# Side-chain replacements in a nanobody against a four helix bundle protein

The target is a four helix bundle protein from Cytophagales.

Target sequence: MPNYSNLQEKAINFAIQIKDLNHLLKFKKEFVIADQIFRSSTSVGANIWEAKYSESRNDLIHKYAISLKEINETLFWLDLLFKSQVISLEQYQILFEKGEEILKILITIIKKLKGI

Starting nanobody (VHH), numbered sequentially along the chain: QVQLVESGGGLVQAGGSLRLSCAASGRTSDIDLMGWFRQAQGKEREFVATILVIIDVTYYTNSVKGRFTISRDDATNTVYLQMNSLKPEDTAIYYCAANVNSPIVLRFIRGEIDYWGQGTQVTVSS

A model of the two together, with the target as the first chain:
């Protein structure tokens, strides 16, 4: 089993990095995107945490599926920020790589839960 | 190894409907995203629709929302594009696309595609 015990920690650290990025976004008056990316990134970790208390295998899959959808949305917002020149290539690459790591762990977990 | 074979293209009157199919074969268990692009004459290939296979979540380009529906038959590894209320602007070669071991929707939408089908012509006459 890969070290999936770290998934929650990775999701929380990612959300903290997005929270730190939000200071820059608010300074640049990108309020709408700042709210959207913060909501999606924190939802990733919240649903991973809620999965710990799932009542069934289907509920567990559902919680991770929400996280998978939310991490994909977060990557979309990061791309928008980079393409609109709000964040640097370096900021984009670091955050995108961390988001991609979480995404890959989530898909692996969901595939195992579905017996694939 | 993944092969994609499209079918269902043809000529149809404006307002009509058409259903495209894309059958995947080979190492299909690794497919995370399947979907459709289209290329009108003189234009770049553009994203139409995709489905994130493991959780059945669908994404569409804005110009087809409400008219096109992507769906999947898990047993046959086939995706379908139901195209309703067709317009002359929908005339294009439609390509099936698939990404393996990559559930990143953004990369798919951008055209970062692992496997392409051969394409099927859809022509919508007025």
């Amino acid at each position: 089993m890969p070290n999936y015990s770290n998934l929650q920690e990775k999701a929380i650290n990612f959300a903290i990095q997005i929270k730190d990025l939000n200071h820059l976004l608010k300074f640049k008056k990108e309020f709408v995107i700042a709210d959207q990316i913060f909501r999606s990134s924190t939802s990733v970790g919240a649903n991973i945490w809620e999965a710990k208390y799932s009542e069934s295998r289907n509920d567990l899959i559902h919680k991770y599926a929400i996280s998978l959808k939310e991490i994909n949305e977060t990557l979309f917002w990061l791309d928008l920020l980079f393409k609109s020149q709000v964040i640097s290539l370096e900021q984009y690459q670091i955050l995108f790589e961390k988001g991609e790591e979480i995404l890959k762990i989530l898909i692996t977990i969901i595939k195992k839960l579905k017996g694939i | 190894q993944v092969q994609l074979v499209e079918s269902g293209g043809g000529l149809v009157q404006a307002g009509g409907s058409l259903r495209l199919s894309c059958a995947a074969s080979g190492r299909t268990s690794d497919i995370d995203l399947m979907g459709w692009f289209r290329q009108a004459q003189g234009k770049e290939r553009e994203f139409v629709a995709t489905i994130l296979v493991i959780i059945d979540v669908t994404y569409y380009t804005n110009s087809v929302k409400g008219r096109f529906t992507i769906s999947r038959d898990d047993a046959t590894n086939t995706v379908y594009l139901q195209m309703n209320s067709l317009k002359p602007e929908d005339t294009a070669i439609y390509y099936c696309a698939a990404n393996v071991n990559s559930p990143i929707v953004l990369r798919f939408i951008r055209g970062e595609i692992d496997y392409w089908g051969q394409g099927t012509q859809v022509t919508v006459s007025s």

Every structure here is predicted, and every binding outcome is computed from those structures rather than measured.

## 1. I54Q

I54Q, in the binder's CDR2 loop, ranks far lower than the starting design, which remains the parent, the best design so far. I54 lies against target I107, I110, K111 and K114 and makes a backbone hydrogen bond to K114. Glutamine keeps only K111. Binder I55 takes over the hydrogen bond but leaves target A65 and L68, and binder D32 loses its salt bridge to target K111. A polar amide seems a poor match for this surface of isoleucines and lysine carbon chains.

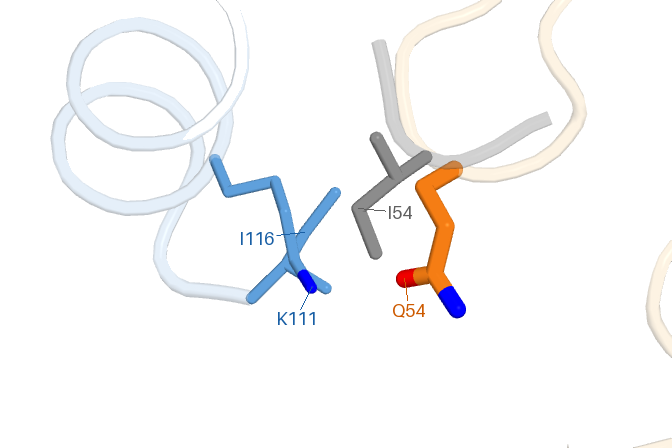
I54Q beside target K111 and I116, with the parent laid onto the new pose, the old side chain in gray, the new one in orange and target residues in blue. Throughout, dashed lines are the polar contacts of just the one model drawn; the discussion ignores those that don't recur across predictions.

## 2. R110F

With R110F, in CDR3, predicted affinity decreases. Binder R110 forms a salt bridge with target D79 but also sits near the positive charge of target K83. Phenylalanine rests against both, with no charge of its own. Elsewhere, binder L106 shifts from target F96 to F76, and binder I54 loses target I107 and K114. The cost could come from the missing salt bridge or from fitting a bulky ring between charged residues.

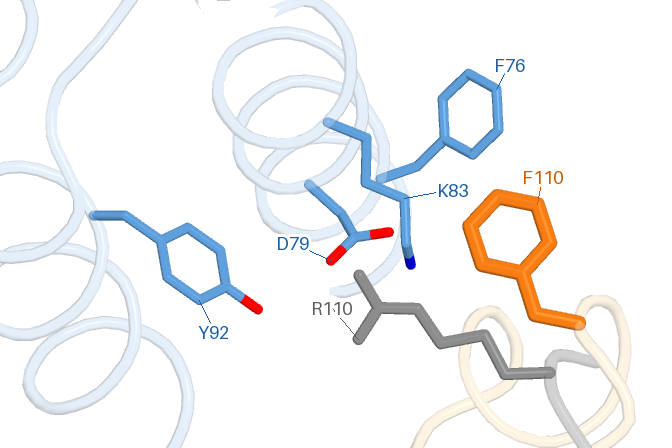
R110F with target F76, D79, K83 and Y92.

## 3. I55D+Y59P

The CDR2 pair I55D+Y59P comes out far behind in the prediction. In the parent, I55 nestles against target A65, L68 and I110, while Y59 only grazes target K69. The variant cannot be placed reliably on the target, so its contacts are unknown. Aspartate would bring a charge into a hydrophobic patch, and proline could distort the strand, but their effects cannot be separated.

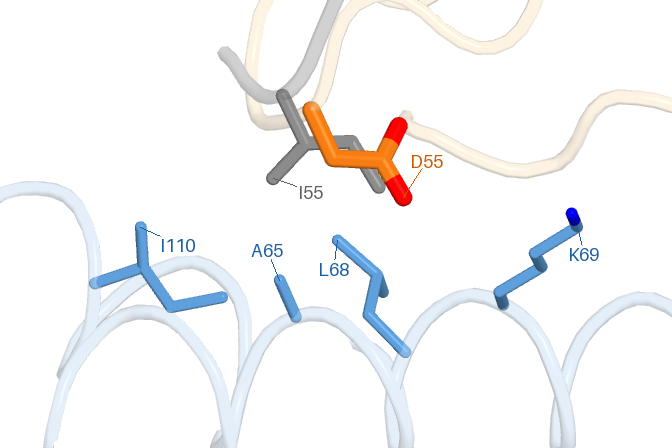
I55D with target A65, L68, K69 and I110, the variant laid onto the parent's pose.

## 4. R110G

R110G ranks about level with the parent and is not kept. Glycine gives up the salt bridge to target D79 and makes no lasting contact, while binder L106 gains target F76. The salt bridge thus appears dispensable, perhaps because repulsion from target K83 offsets it. This suggests that R110F suffers from the added ring more than from the loss of arginine.

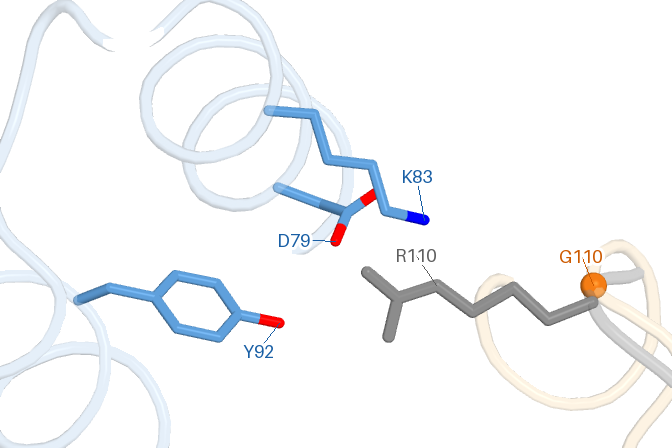
R110G with target D79, K83 and Y92.

## 5. Y59W+V105P

Y59W+V105P, spanning CDR2 and CDR3, is predicted to bind much worse. Binder position 59 trades a glancing contact with target K69 for equally light ones with N72 and F76. Binder P105 still touches target N72 but lacks the backbone hydrogen bond that valine makes to it, as expected for a residue with no amide hydrogen. Binder P103 also loses its bond to N72, and binder I54 leaves target I107. Disrupted bonding to N72 is a plausible cause, although the tryptophan may contribute.

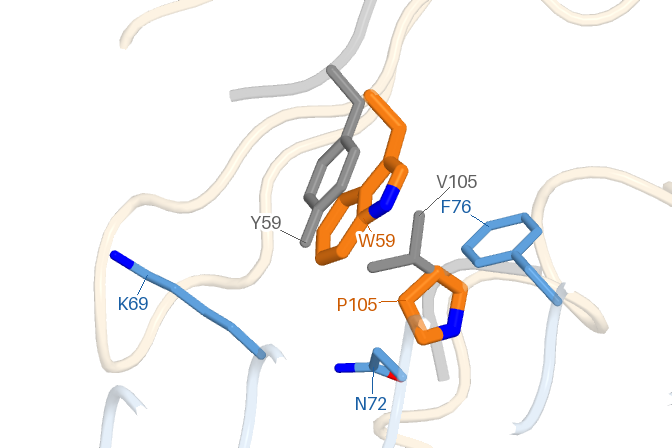
Y59W+V105P with target K69, N72 and F76.

## 6. L106H+I113V

L106H+I113V, both in CDR3, ranks higher and becomes the parent. Binder L106 lies against target D79 and F96, whereas histidine contacts L75, F76 and D79 and forms a hydrogen bond to D79. A ring with polar nitrogens seems suited to this border between hydrophobic and acidic surface. Binder position 113 has no stable target contact before or after.

The neighbors rearrange too. Binder R107 moves its salt bridge from target E100 to D79 and gains a hydrogen bond to Y92, and binder I104 reaches target F96. Binder D32 loses its salt bridge to target K111, and I54 its packing against target K114. The contacts point to histidine, but this variant alone cannot assign the credit.

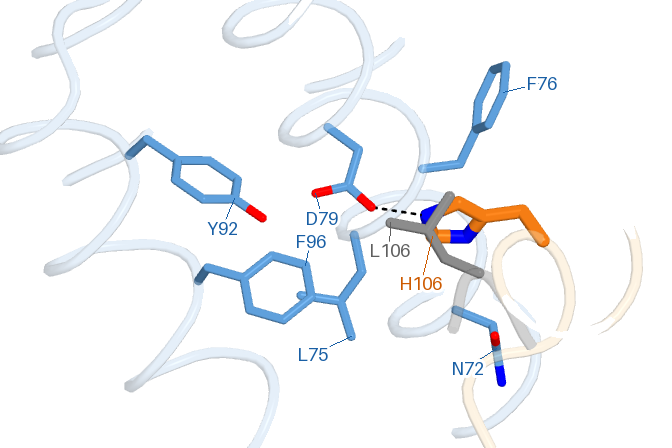
L106H with target N72, L75, F76, D79, Y92 and F96.

## 7. V57A

Predicted affinity increases with V57A, in CDR2, and the replacement is carried forward. Valine presses against target K69, which alanine only brushes. No other contact changes, so the contacts do not explain the gain.

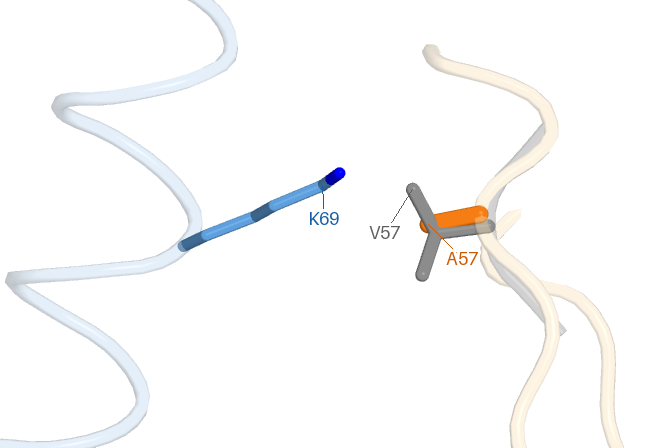
V57A beside target K69.

## 8. H106L

H106L, which restores leucine while keeping A57 and V113, is expected to hurt. Leucine contacts target F76, D79 and F96 but loses L75 and the hydrogen bond to D79. Binder R107 swings back from target D79 to E100, and binder P103 loses its backbone bond to target N72. This reversal isolates position 106: histidine is favored in its own right, probably for both its hydrogen bond and the loop arrangement it supports.

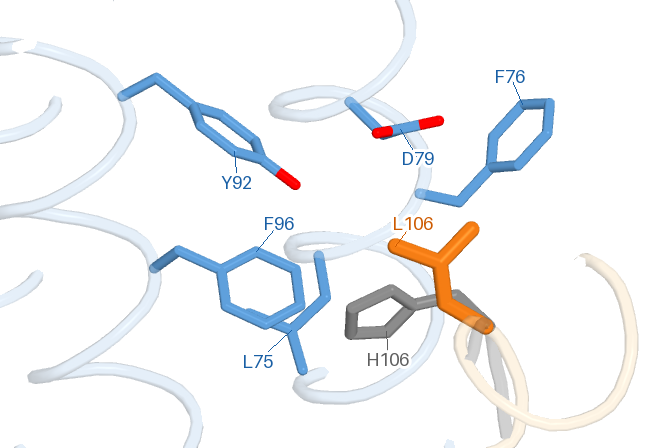
H106L with target L75, F76, D79, Y92 and F96, the parent laid onto the new pose.

## 9. P103A

P103A, in CDR3, comes out ahead in the prediction and joins the parent. Proline and alanine both make the backbone hydrogen bond to target N72 and touch target I107, but alanine no longer reaches target L103. A smaller side chain may fit more comfortably against the helices, or the loop may settle better without proline's ring.

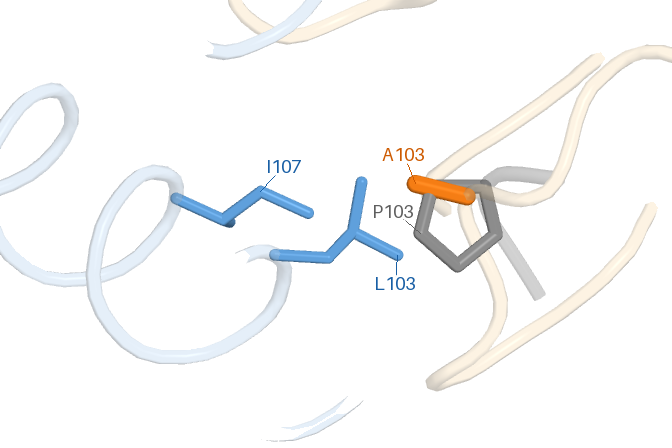
P103A in the binder, with target L103 and I107.

## 10. A103L

A103L sharply decreases predicted affinity. The binder's new leucine keeps the backbone bond to target N72 and the contact with I107, and adds target L103. Binder I54 also gains target I107. Extra contact is therefore no guarantee of a better rank. Together with the proline result, this suggests that there is little room at binder position 103.

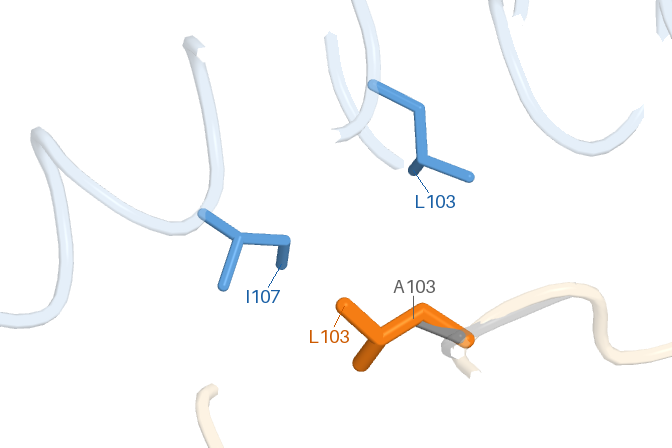
A103L in the binder, with target L103 and I107.

## 11. S29D+A103P

S29D+A103P ranks lower than the parent. In CDR1, binder position 29 only skims target K111, whether it holds serine or aspartate. Proline at binder position 103 restores the contact with target L103 and keeps those with N72 and I107. Since variant 9 favors alanine over proline, the reversal is the likelier cause, though this pair does not isolate it.

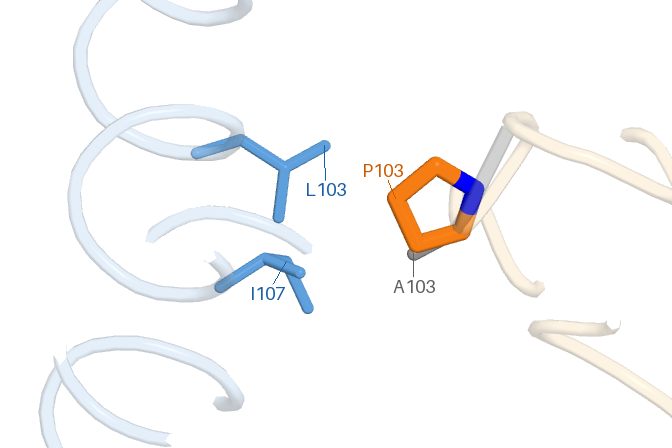
A103P in the binder, with target L103 and I107.

## 12. S102G

S102G, in CDR3, leaves predicted affinity essentially unchanged, and the parent keeps serine. Neither residue holds a contact with the target. Although it adjoins the sensitive binder position 103, the serine side chain appears to contribute little.

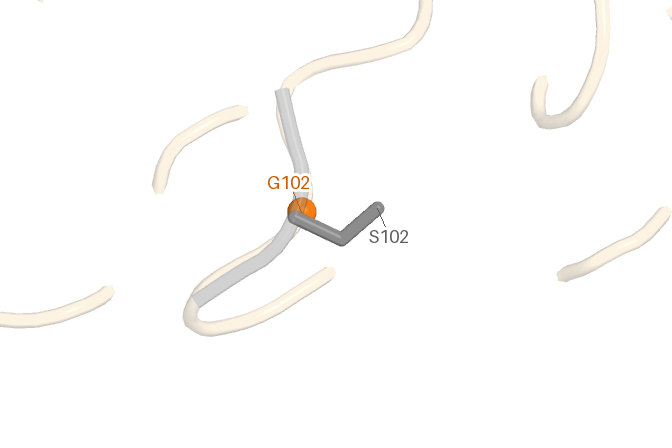
S102G, with no target residue near enough to be drawn.

## 13. R110A

R110A is predicted to bind about as well as the parent and is not adopted. Alanine stays clear of the target, removing both the attraction to target D79 and the like charge near K83. As with glycine, the effects may cancel. In this parent, binder R107 also pairs with D79, which may make R110 redundant.

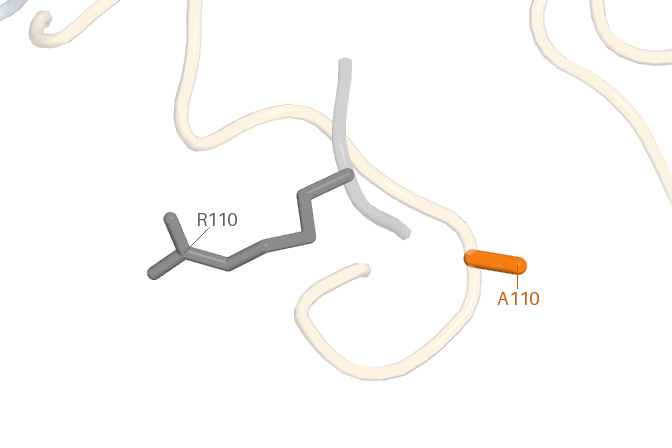
R110A, with the parent laid onto the new pose and no target residue close enough to show.

## 14. S29D

S29D alone makes no clear difference to the ranking, so the parent stands. Aspartate grazes target K111 just as serine does, and neighboring binder D30 gains a salt bridge to that lysine. Such pairs often add little when water competes for the charges. The result supports proline as the source of the loss in variant 11.

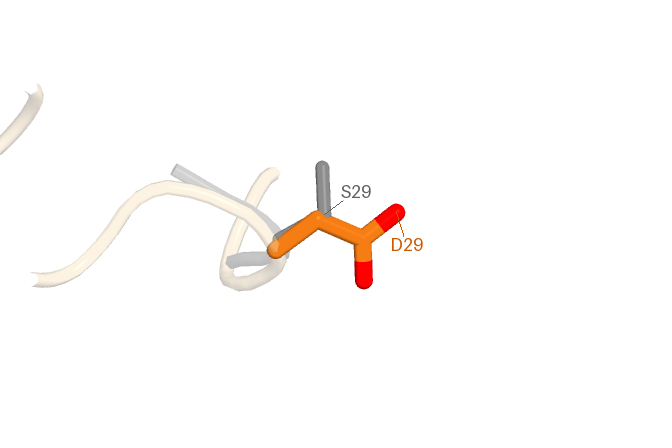
S29D, with no target residue within drawing distance.

## 15. D30S

D30S, also in CDR1, comes out roughly even in the prediction and is not carried forward. The parent's aspartate has only a marginal contact with target K111, and serine has no persistent one. Neither adding nor removing a negative charge in this stretch seems to matter much.

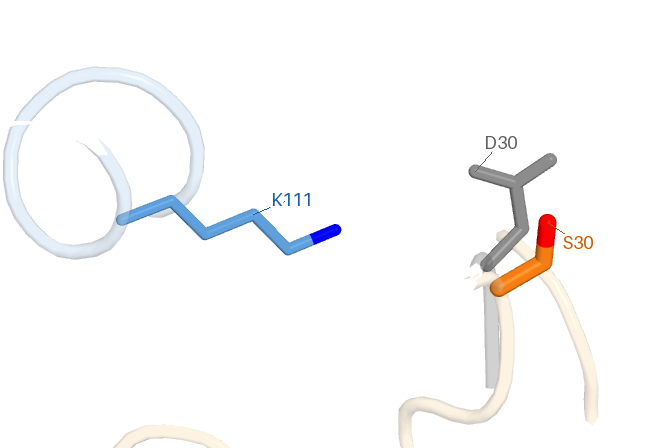
D30S beside target K111.

## 16. I54K

With I54K, the binder is predicted to bind far worse. In this parent, I54 sits against target I110, K111 and I116 and makes the backbone hydrogen bond to K114. Lysine loses all of these and contacts target I107 instead. Binder I55 again takes over the bond to K114 while leaving target A65 and L68, and binder L52 moves from target L68 to I107.

Repulsion from the target's lysines may contribute. Neutral glutamine causes a similar shift, however, so the loss of a branched hydrophobic side chain is the more likely common cause.

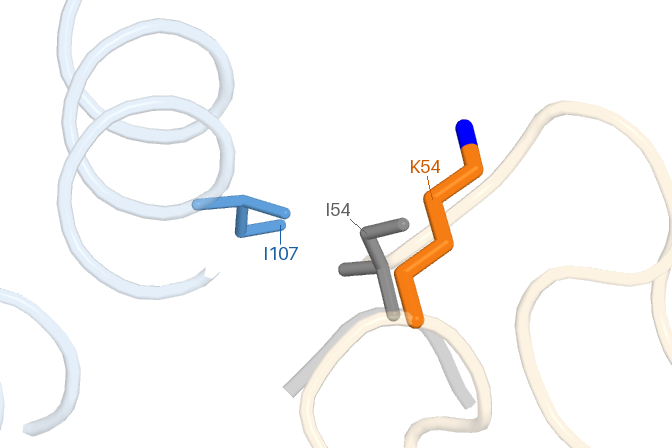
I54K with target I107, the parent laid onto the new pose.

## 17. Y59W+A103S

Y59W+A103S falls behind the parent in the prediction. Tryptophan loses tyrosine's faint contact with target K69. Serine keeps the backbone bond to target N72 and the contact with I107, and also touches target L103, as proline and leucine do. Binder D32 regains its salt bridge with target K111. Even a hydroxyl may be unwelcome in the tight hydrophobic space around binder position 103, but Y59W is never tested alone, so either replacement could be responsible.

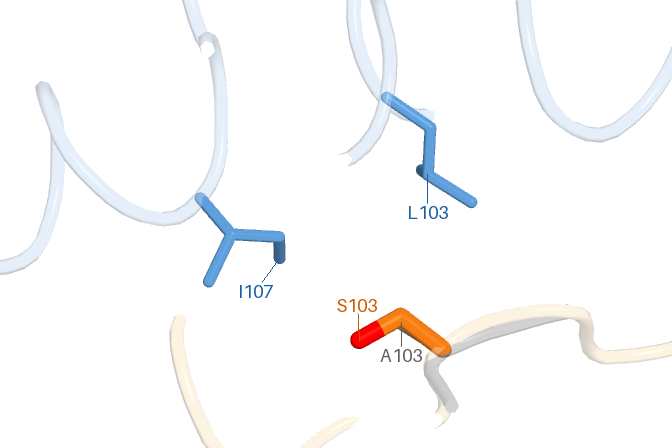
A103S in the binder, with target L103 and I107.

## The final design and what the predictions favor

The best design carries V57A+P103A+L106H+I113V. It ranks far higher than the start, and its interface is predicted with confidence.

Final sequence: QVQLVESGGGLVQAGGSLRLSCAASGRTSDIDLMGWFRQAQGKEREFVATILVIIDATYYTNSVKGRFTISRDDATNTVYLQMNSLKPEDTAIYYCAANVNSAIVHRFIRGEVDYWGQGTQVTVSS

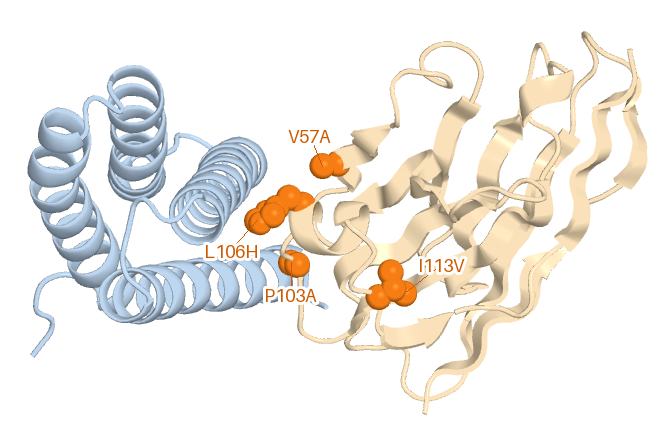
The whole final complex, with the target in pale blue, the binder in pale orange and side chains that differ from the start as orange spheres.

In CDR2, the predictions favor a hydrophobic cluster. Binder L52 meets target L68, I55 covers target A65, L68, K69 and I110, and I54 lies against target I110, K111 and I116, with a backbone bond to K114. Alanine is preferred to valine at binder position 57, for reasons the contacts do not reveal.

In CDR3, they favor a small alanine at position 103 and backbone hydrogen bonds from A103 and V105 to target N72. Binder I104 supplies nonpolar packing against target L75, F96 and E100. Histidine at 106 combines packing against target L75 and F76 with a hydrogen bond to D79, while binder R107 pairs with D79, bonds to Y92 and rests on F96. Binder positions 29, 30 and 102 tolerate the replacements tried, position 110 tolerates small residues, and the separate effect of I113V is unknown.

The predictions argue against glutamine or lysine at binder position 54, proline or leucine at 103, leucine at 106 and phenylalanine at 110. Aspartate at 55, proline at 59 or 105, tryptophan at 59 and serine at 103 also call for caution, although each is tested only as part of a pair.